# Mutating a minibinder against a glucose-specific EIIA component

The surface covered by the binder consists of a largely hydrophobic helical stretch, neighbouring strands that expose arginine and tryptophan, and loops that carry glutamates. It belongs to the glucose-specific EIIA component of the phosphotransferase system of Salinimonas, and the binder is a three-helix miniprotein of 64 residues.

Target sequence: MSASSRLIEIPSPVSGKLCTDTHKSAMYQALFEGSVILNVTGSQLFAPFDGYLSHIDKLNYSLRFTCSNGLQFWFRIGEEAGSLHAQGCDVAHAVGKKVKKGTQLMQFNPTLLKQGGTLTAMIIVVNGAKLKRIDIKKARQYLALEDSLFTLEI

Starting binder sequence: NFPLQEIPDRIFRELRRYKPSPEKERRVKALQARMVAEASAVAPRDKRRVALKYYRKIQKVING

Predicted starting complex, target first:
């Protein structure tokens, strides 16, 4: 028996509906053990676990978030937001500032970032290959911090 | 010298920016399918090498 194995549920950091664009999803799924694309329905991104922002890329609207257990996430809001020159997005904390699960990491303006289309959020477990298992908890939609997005076995 | 997670984004961004002909788009789609197949078949440590290989091939199609 593996007595050291543990299951952890990770809530969605953003409210959204599961994106069905299989072409884009397939490329990320081929590269990473855990990746999800959501069509955003909210305007805030939250810490899904205790941790800190380890990198902020304002021009590409992306964050690296390192959890206190060593798990690393990459978040990206929007696909073409780079042409907005960092407009429409505010990051709430400095790199390295420790925060608790549920802390707001980013507020964004979905009307501006959609630019007449849909707004996506990319959520990737960057170091997922080090986990025993990653299961995406498939659902049609997720409420931030309420609905589980991943079940991870460490 | 960019992170692995940015490679698919860069491919989609370049396709939208350069708006290649339908023939070039078909060639890019075929390369993306090959990238998915090859990347899925290799160990995690090799996925970056595969992704960069196909990214360079796709750039040549778009820019050629």
């Amino acid at each position: 028996m593996s007595a050291s194995s543990r299951l952890i549920e990770i809530p969605s950091p953003v409210s959204g509906k599961l994106c069905t664009d299989t072409h884009k999803s397939a490329m990320y799924q081929a590269l990473f053990e855990g990746s999800v694309i959501l069509n955003v329905t909210g305007s805030q991104l939250f810490a899904p676990f205790d941790g800190y922002l380890s990198h902020i890329d304002k021009l590409n609207y992306s964050l690296r978030f390192t959890c206190s257990n060593g798990l690393q996430f990459w978040f990206r809001i929007g696909e073409e937001a780079g042409s907005l020159h960092a407009q429409g997005c505010d990051v709430a904390h400095a790199v390295g500032k420790k925060v608790k699960k549920g802390t707001q990491l980013m507020q964004f303006n979905p009307t501006l970032l959609k630019q007449g289309g849909t707004l996506t959020a990319m959520i990737i477990v960057v170091n997922g290959a080090k986990l025993k298992r990653i299961d995406i908890k498939k659902a049609r939609q997720y409420l931030a911090l309420e609905d589980s997005l991943f079940t991870l076995e460490i | 010298n960019f992170p692995l997670q940015e490679i698919p984004d860069r491919i989609f961004r370049e396709l939208r920016r350069y708006k290649p002909s339908p023939e070039k788009e078909r060639r890019v789609k075929a390369l993306q399918a090959r990238m998915v197949a090859e990347a899925s078949a290799v160990a995690p440590r090799d996925k970056r090498r595969v992704a960069l290989k196909y990214y360079r091939k796709i750039q040549k199609v778009i820019n050629g």

Every structure and outcome here is computed, and none has been confirmed by experiment.

In the starting design, the binder's first helix runs from target Leu31 and Phe32, past Tyr28 and Arg76, to Glu79 and Glu80. Its second helix lies along target His23, Ala26, Met27 and Ala30, and its third reaches target Ala30, Leu31 and Ala129. Mutations always refer to the binder, and each mutant is compared with the template, the best design up to that point.

## Gln5Glu/Met35Leu

The binder is changed by Gln5Glu/Met35Leu, and predicted binding is enhanced. In the first helix, Gln5 rests against target Phe32 and Trp74. Glu5 keeps these contacts, reaches target Val126 and Arg64, forms a salt bridge with the latter and makes a backbone hydrogen bond to target Tyr28. Binder Glu6 also pairs with Arg64. In the second helix, Leu35 retains methionine's contact with target Met27 but not with Leu31.

Elsewhere, binder Asp9 loses a hydrogen bond to target Tyr28, and binder Arg16 its salt bridge to target Glu80. Charge pairing around Arg64 plausibly outweighs these losses, although neither mutation is tested alone. This mutant becomes the template.

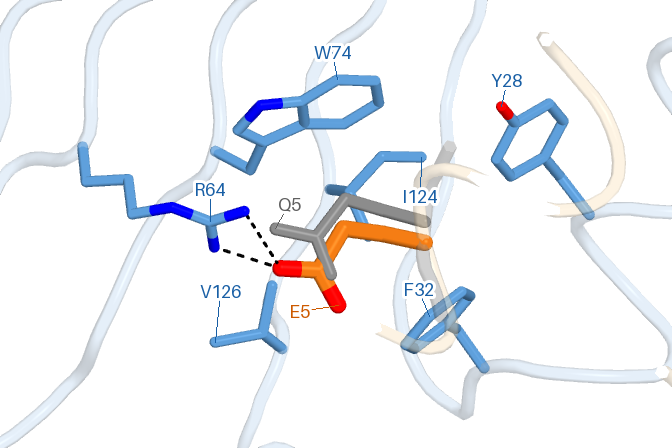
Gln5Glu beside target Tyr28, Phe32, Arg64, Trp74 and Val126, with the old side chain gray, the new one orange and the target's residues blue. Throughout, dashed lines are the polar contacts of just the one model drawn; the text counts only contacts that most of the models share.

## Leu4Val/Leu35Met

After Leu4Val/Leu35Met, the binder is predicted to show a large loss in affinity. Leu4, early in the first helix, lies against target Leu31 and Phe32, whereas the shorter valine makes no persistent contact. Met35 touches target Met27 as leucine does, and binder Glu5 loses its links to target Tyr28 and Val126. The vacated hydrophobic patch is the likelier cause, and the template is retained.

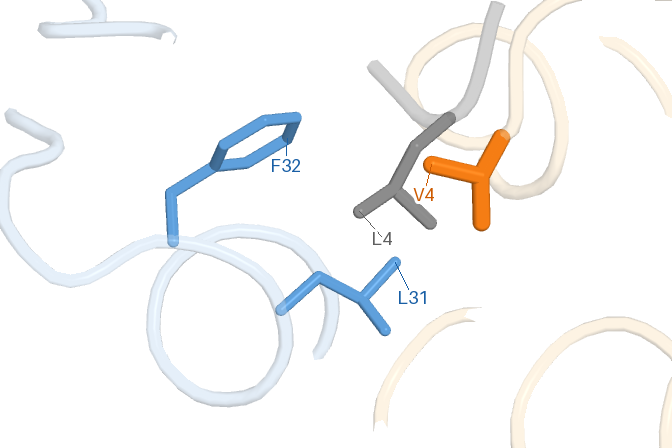
Leu4Val with target Leu31 and Phe32.

## Glu5Gln/Leu35Lys

Modelled affinity following Glu5Gln/Leu35Lys decreases sharply, and the binder adopts a different pose. Neutral Gln5 touches target Arg64 without a salt bridge and loses the other contacts of Glu5. Lys35 leaves target Met27 for Ala30 and a hydrogen bond to the backbone of target Gln29. Since the starting design accommodates Gln5, the new charge beside the hydrophobic helix may contribute to the displacement. Neither mutation is kept.

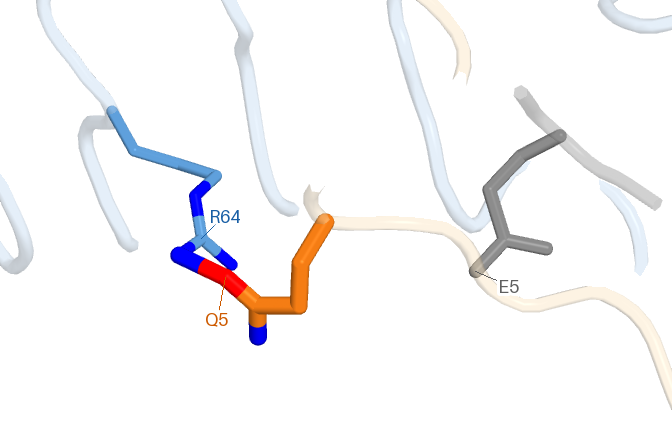
Glu5Gln near target Arg64, with the old binder laid onto the new pose.

## Arg16Leu/Ser40Ala

If Arg16Leu/Ser40Ala were made, binding would probably be severely compromised. Arg16, late in the first helix, forms a salt bridge with target Glu79 and a hydrogen bond to its backbone. Leucine can do neither and merely rests against target Glu80. Position 40 only grazes target Ala30 with either side chain, which points to the arginine as the larger loss.

Binder Leu35 gains contact with target Leu31, but binder Glu5 and Asp9 lose their backbone hydrogen bonds to target Tyr28, and Glu6 its salt bridge. The template stands.

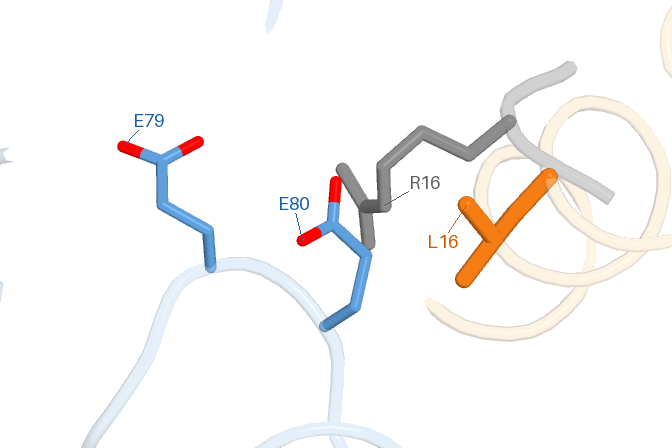
Arg16Leu with target Glu79 and Glu80.

## Phe12Ile/Val36Leu/Ala39Leu

The mutations Phe12Ile/Val36Leu/Ala39Leu greatly impair predicted binding. In the template, binder Phe12 covers target Lys24 and Met27, Val36 meets target Met27 and Ala30, and Ala39 sits against Ala30. The mutant cannot be placed reliably, so its contacts are unknown. The leucines may crowd a close approach between helices while isoleucine covers less than the aromatic ring. The mutant is discarded.

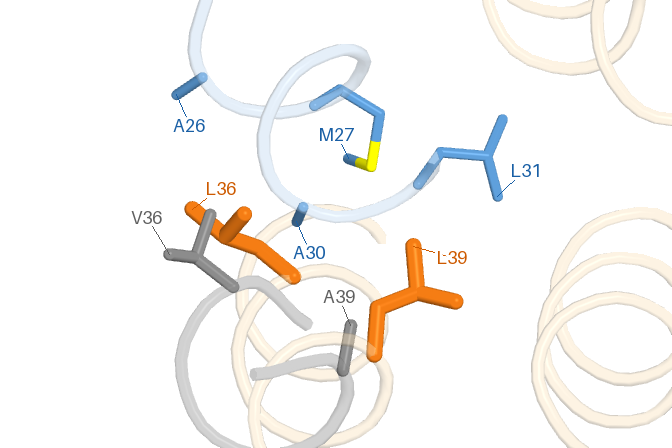
Val36Leu and Ala39Leu with target Ala26, Met27, Ala30 and Leu31.

## Glu5Gln/Pro8Asp/Ala39Lys

With Glu5Gln/Pro8Asp/Ala39Lys, the binder is expected to fall far below the template in affinity, and no dependable pose emerges. Binder Pro8 normally nestles among target Met27, Tyr28 and Leu31. Charges at this position and at position 39, facing target Ala30, would be costly to bury, and Gln5 cannot form the salt bridge to target Arg64. Any of these could contribute, and the template is unchanged.

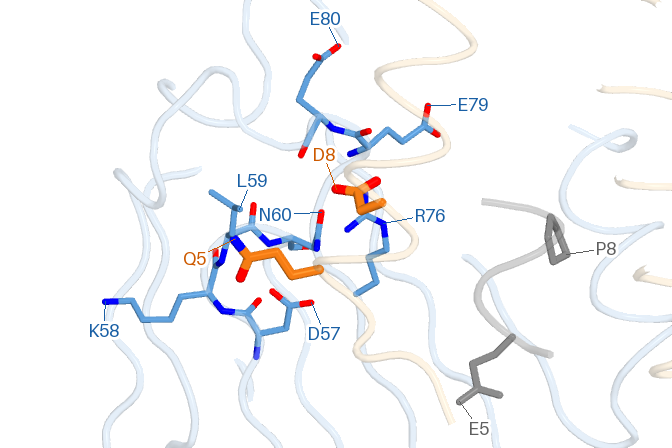
Pro8Asp and Glu5Gln laid onto the earlier design's pose, with target Asp57, Lys58, Leu59, Asn60, Arg76, Glu79 and Glu80.

## Asp9Asn/Arg16Tyr

Predicted affinity following Asp9Asn/Arg16Tyr decreases. Asp9, midway along the first helix, forms a salt bridge with target Arg76. Asn9 replaces it with a hydrogen bond and touches target Asn60, while Tyr16 abandons target Glu79 to lie against Glu80 and Ser83. Binder Phe12 shifts from target Lys24 to Tyr28, and the backbone hydrogen bonds to Tyr28 and the binder's Glu6 salt bridge disappear. Neutral contacts apparently compensate only partly for the lost charge pairs, and the mutant is set aside.

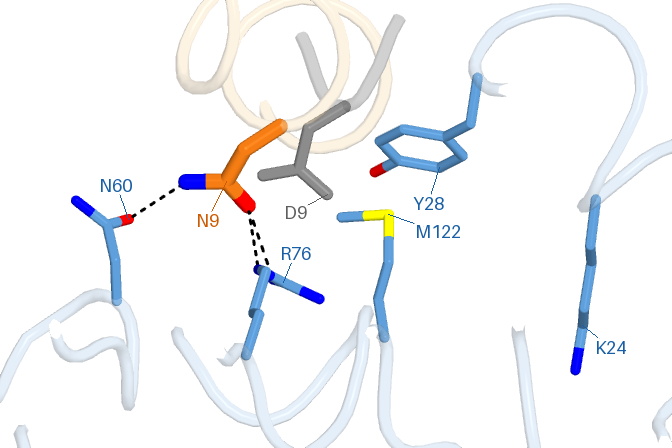
Asp9Asn with target Lys24, Tyr28, Asn60, Arg76 and Met122.

## Asp9Glu/Val36Ala

Introducing Asp9Glu/Val36Ala would probably compromise binding. Glu9 preserves the salt bridge to target Arg76 and reaches target Asn60 and Trp74, but its longer side chain also approaches the like charge of target Asp57. Ala36 touches target Ala26 in place of Met27 and Ala30. Again the backbone hydrogen bonds to target Tyr28 and the binder's Glu6 salt bridge are lost. Repulsion and thinner packing are both plausible causes, and the template remains.

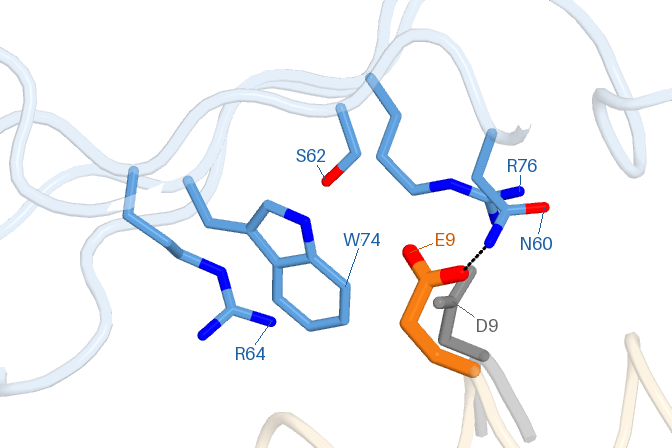
Asp9Glu with target Asn60, Ser62, Arg64, Trp74 and Arg76, with the old binder laid onto the new pose.

## Leu4Gln/Arg13Trp

The binder is changed by Leu4Gln/Arg13Trp, and a large impairment of binding is predicted. Gln4 exchanges leucine's hydrophobic contacts for a hydrogen bond to the backbone of target Leu31. Trp13 removes a positive charge near target Arg76 but finds no lasting partner. The pose shifts, separating binder Glu5 from target Tyr28 and Trp74, and binder Pro8 from target Met27. Relieving the repulsion seems not to offset these losses, and neither mutation is carried forward.

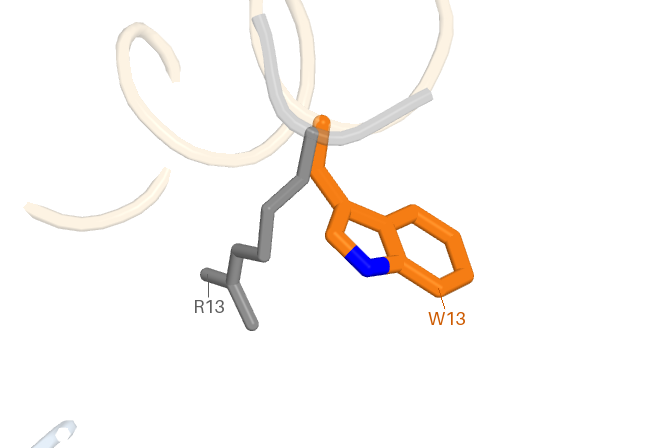
Arg13Trp, with the old binder laid onto the new pose and no target residue near enough to be drawn.

## Asp9Tyr/Leu35Val/Val36Tyr

After Asp9Tyr/Leu35Val/Val36Tyr, a steep loss in affinity is expected, and the binder's position becomes uncertain. Tyr9 removes the charge that pairs with target Arg76, Val35 shortens a side chain touching target Met27, and Tyr36 brings a large ring to the space beside target Met27 and Ala30. Crowding is a reasonable inference, but there are no reliable contacts to confirm it. The template is kept.

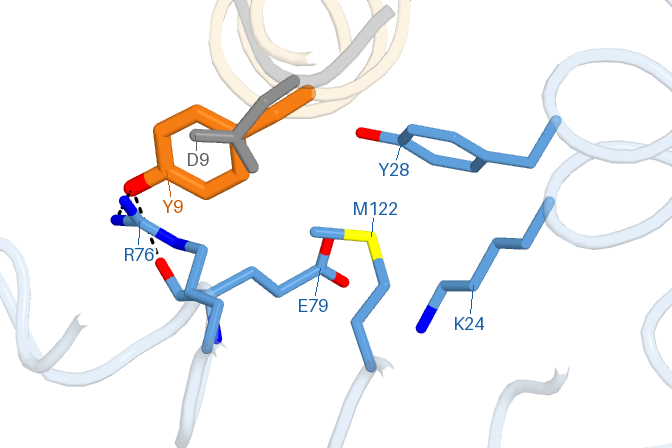
Asp9Tyr with target Lys24, Tyr28, Arg76, Glu79 and Met122.

## Arg16Thr/Lys47Leu

Computed affinity following Arg16Thr/Lys47Leu falls greatly, with no trustworthy pose. Threonine lacks the reach and charge with which Arg16 engages target Glu79. In the third helix, Lys47 lies along target Leu31 and donates a hydrogen bond to the backbone of target Ala30, which a leucine side chain cannot do. The mutant thus presumably loses polar anchors on two helices, and it is dropped.

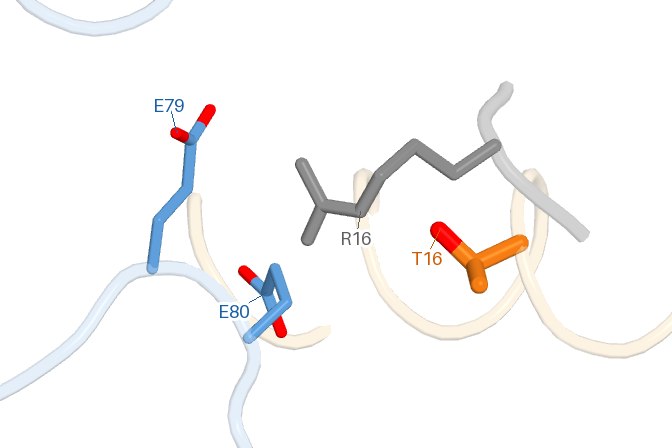
Arg16Thr with target Glu79 and Glu80.

## Leu4Val/Ile11Val/Ala51Arg

If Leu4Val/Ile11Val/Ala51Arg were made, binding would probably be much weakened, and the mutant has no well-defined placement. Val4 again shortens the side chain facing target Leu31 and Phe32, while Val11 trims one that only brushes target Met27. Ala51, in the third helix, sits against target Leu31, where a long, charged arginine may fit poorly. The effects cannot be separated, and the template stays.

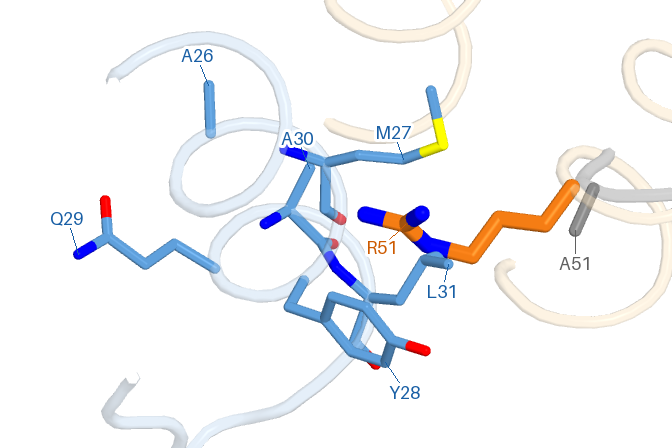
Ala51Arg laid onto the earlier design's pose, with target Ala26, Met27, Tyr28, Gln29, Ala30 and Leu31.

## Leu4Thr/Phe12Ser/Arg16Val

Leu4Thr/Phe12Ser/Arg16Val brings a severe predicted impairment of binding. Thr4 no longer holds target Leu31 and Phe32. Ser12 gives up the ring's coverage of target Lys24 and Met27 and only skims Glu79, while Val16 touches target Glu80 without pairing charges. Smaller side chains appear to loosen the first helix along its length, and none is adopted.

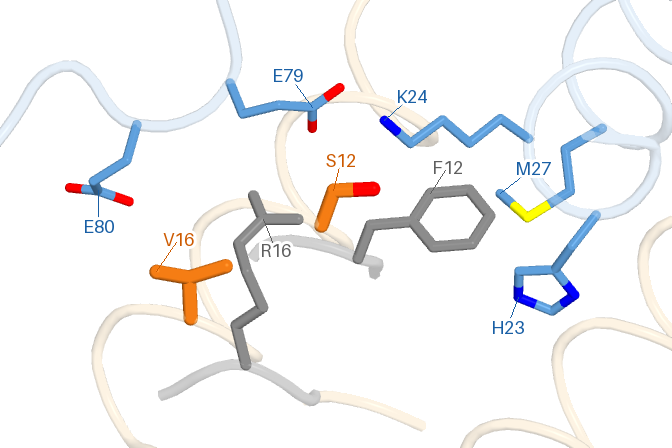
Arg16Val and Phe12Ser with target His23, Lys24, Met27, Glu79 and Glu80.

## Gln32Met/Val36Ile/Arg48Tyr

After Gln32Met/Val36Ile/Arg48Tyr, the binder is predicted to gain affinity over the template. In the second helix, Gln32 touches target Met27, whereas Met32 lies against both His23 and Met27. Ile36 keeps contact with Met27 and exchanges target Ala30 for Ala26. Position 48, in the third helix, makes no sustained target contact with either side chain. Binder Asp9 loses its backbone hydrogen bond to target Tyr28 but gains a salt bridge with target Lys24.

Fuller nonpolar packing around Met27 is a plausible explanation, although no single mutation can be credited. All three enter the new template.

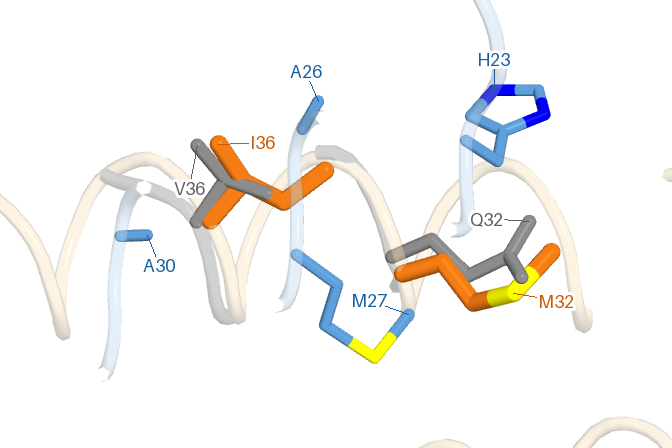
Val36Ile and Gln32Met with target His23, Ala26, Met27 and Ala30.

## Pro8Arg/Arg16Leu/Met32Phe

Modelled affinity following Pro8Arg/Arg16Leu/Met32Phe drops far below that of the new template, and the pose is unresolved. Arg8 introduces bulk and charge where proline fits among target Met27, Tyr28 and Leu31. Leu16 cannot make the salt bridges that Arg16 now forms with both target Glu79 and Glu80. Phe32 puts a rigid ring in place of the flexible methionine beside target His23 and Met27. Each may contribute, and the template is retained.

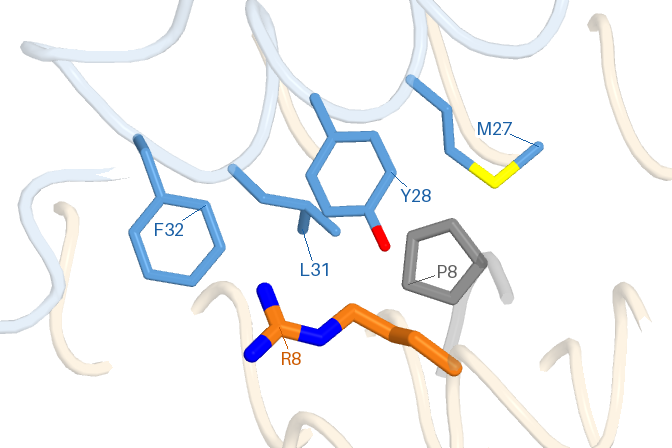
Pro8Arg laid onto the earlier design's pose, with target Met27, Tyr28, Leu31 and Phe32.

## Glu5Asn/Arg16Lys

With Glu5Asn/Arg16Lys, binding would probably be strongly compromised. Asn5 preserves the contacts with target Tyr28, Phe32 and Trp74 but loses Val126 and Arg64, and binder Glu6 also loses its salt bridge. Lys16 still pairs with target Glu80 but no longer engages Glu79. Binder Asp9 gains a hydrogen bond to target Tyr28 while losing packing against Arg76, and binder Lys29 leaves target His23. Charge at position 5 and arginine's reach at position 16 may both matter. The mutant is not kept.

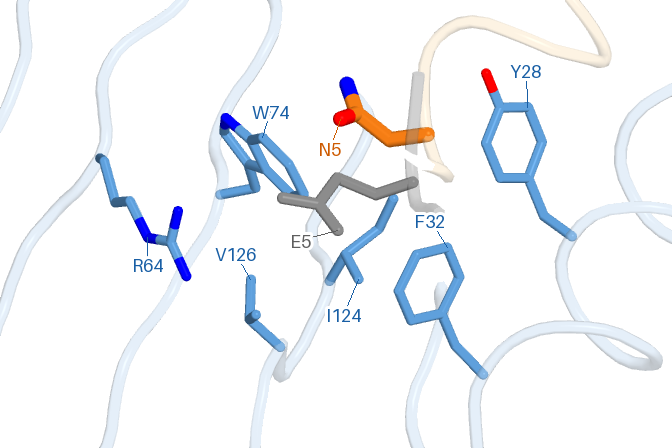
Glu5Asn with target Tyr28, Phe32, Arg64, Trp74, Ile124 and Val126.

## Leu4Tyr/Lys47Arg

The binder is changed by Leu4Tyr/Lys47Arg, and predicted binding is greatly impaired. Tyr4, despite its size, fails to settle against target Leu31 and Phe32. Arg47 stays beside Leu31 and trades the hydrogen bond to the backbone of target Ala30 for a salt bridge with target Glu33. Binder Glu5 meanwhile loses target Tyr28 and Arg64. The new charge pair apparently cannot offset the disturbance of the first helix, and the template stands.

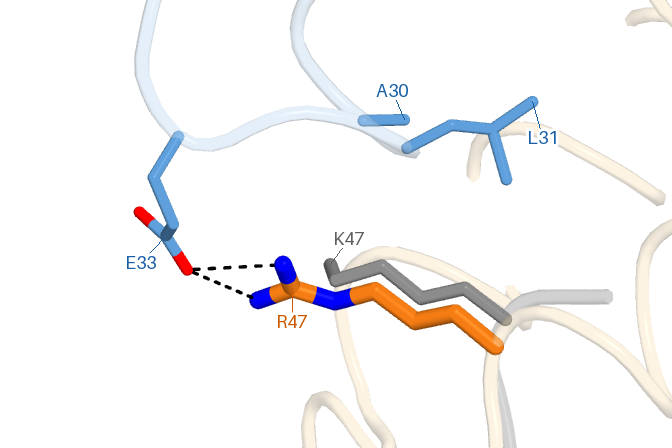
Lys47Arg with target Ala30, Leu31 and Glu33.

## What the target asks of a binder

The best design carries Gln5Glu/Gln32Met/Met35Leu/Val36Ile/Arg48Tyr. Its interface is modelled with confidence, and its predicted binding is far better than that of the starting design.

Final binder sequence: NFPLEEIPDRIFRELRRYKPSPEKERRVKALMARLIAEASAVAPRDKYRVALKYYRKIQKVING

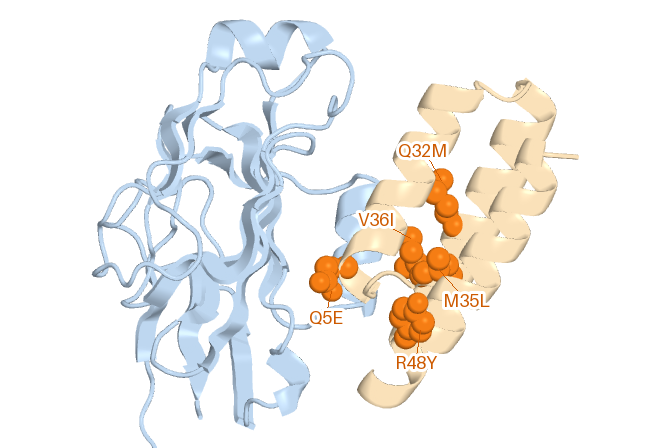
The final complex, with the target pale blue, the binder pale orange and the side chains that differ from the start as orange spheres.

Because every mutant combines mutations, preferences at individual positions remain inferences. The predictions favor close nonpolar packing over target Met27, Leu31 and Phe32. The binder supplies it with leucine at position 4, compact proline at 8 and an aromatic ring at 12, joined from the second helix by Met32, Leu35, Ile36 and the small Ala39.

Around this patch, the predictions favor complementary charges of suitable length. Binder Glu5 and Glu6 meet target Arg64, Asp9 meets target Lys24 and Arg76, and Arg16 meets target Glu79 and Glu80. Binder Lys47 adds a hydrogen bond to the backbone of target Ala30.

The changes to avoid, on these predictions, are charged residues at binder positions 8, 35, 39 and 51, added bulk at 39, a large ring at 36, and smaller side chains at 12. Neutralizing positions 5, 9 or 16 is also disfavored, as is every tested replacement of Leu4. Even the conservative exchanges Asp9Glu, Arg16Lys and Lys47Arg occur only in mutants with weaker predicted binding, which suggests that this surface selects for the reach and shape of a side chain as well as its charge.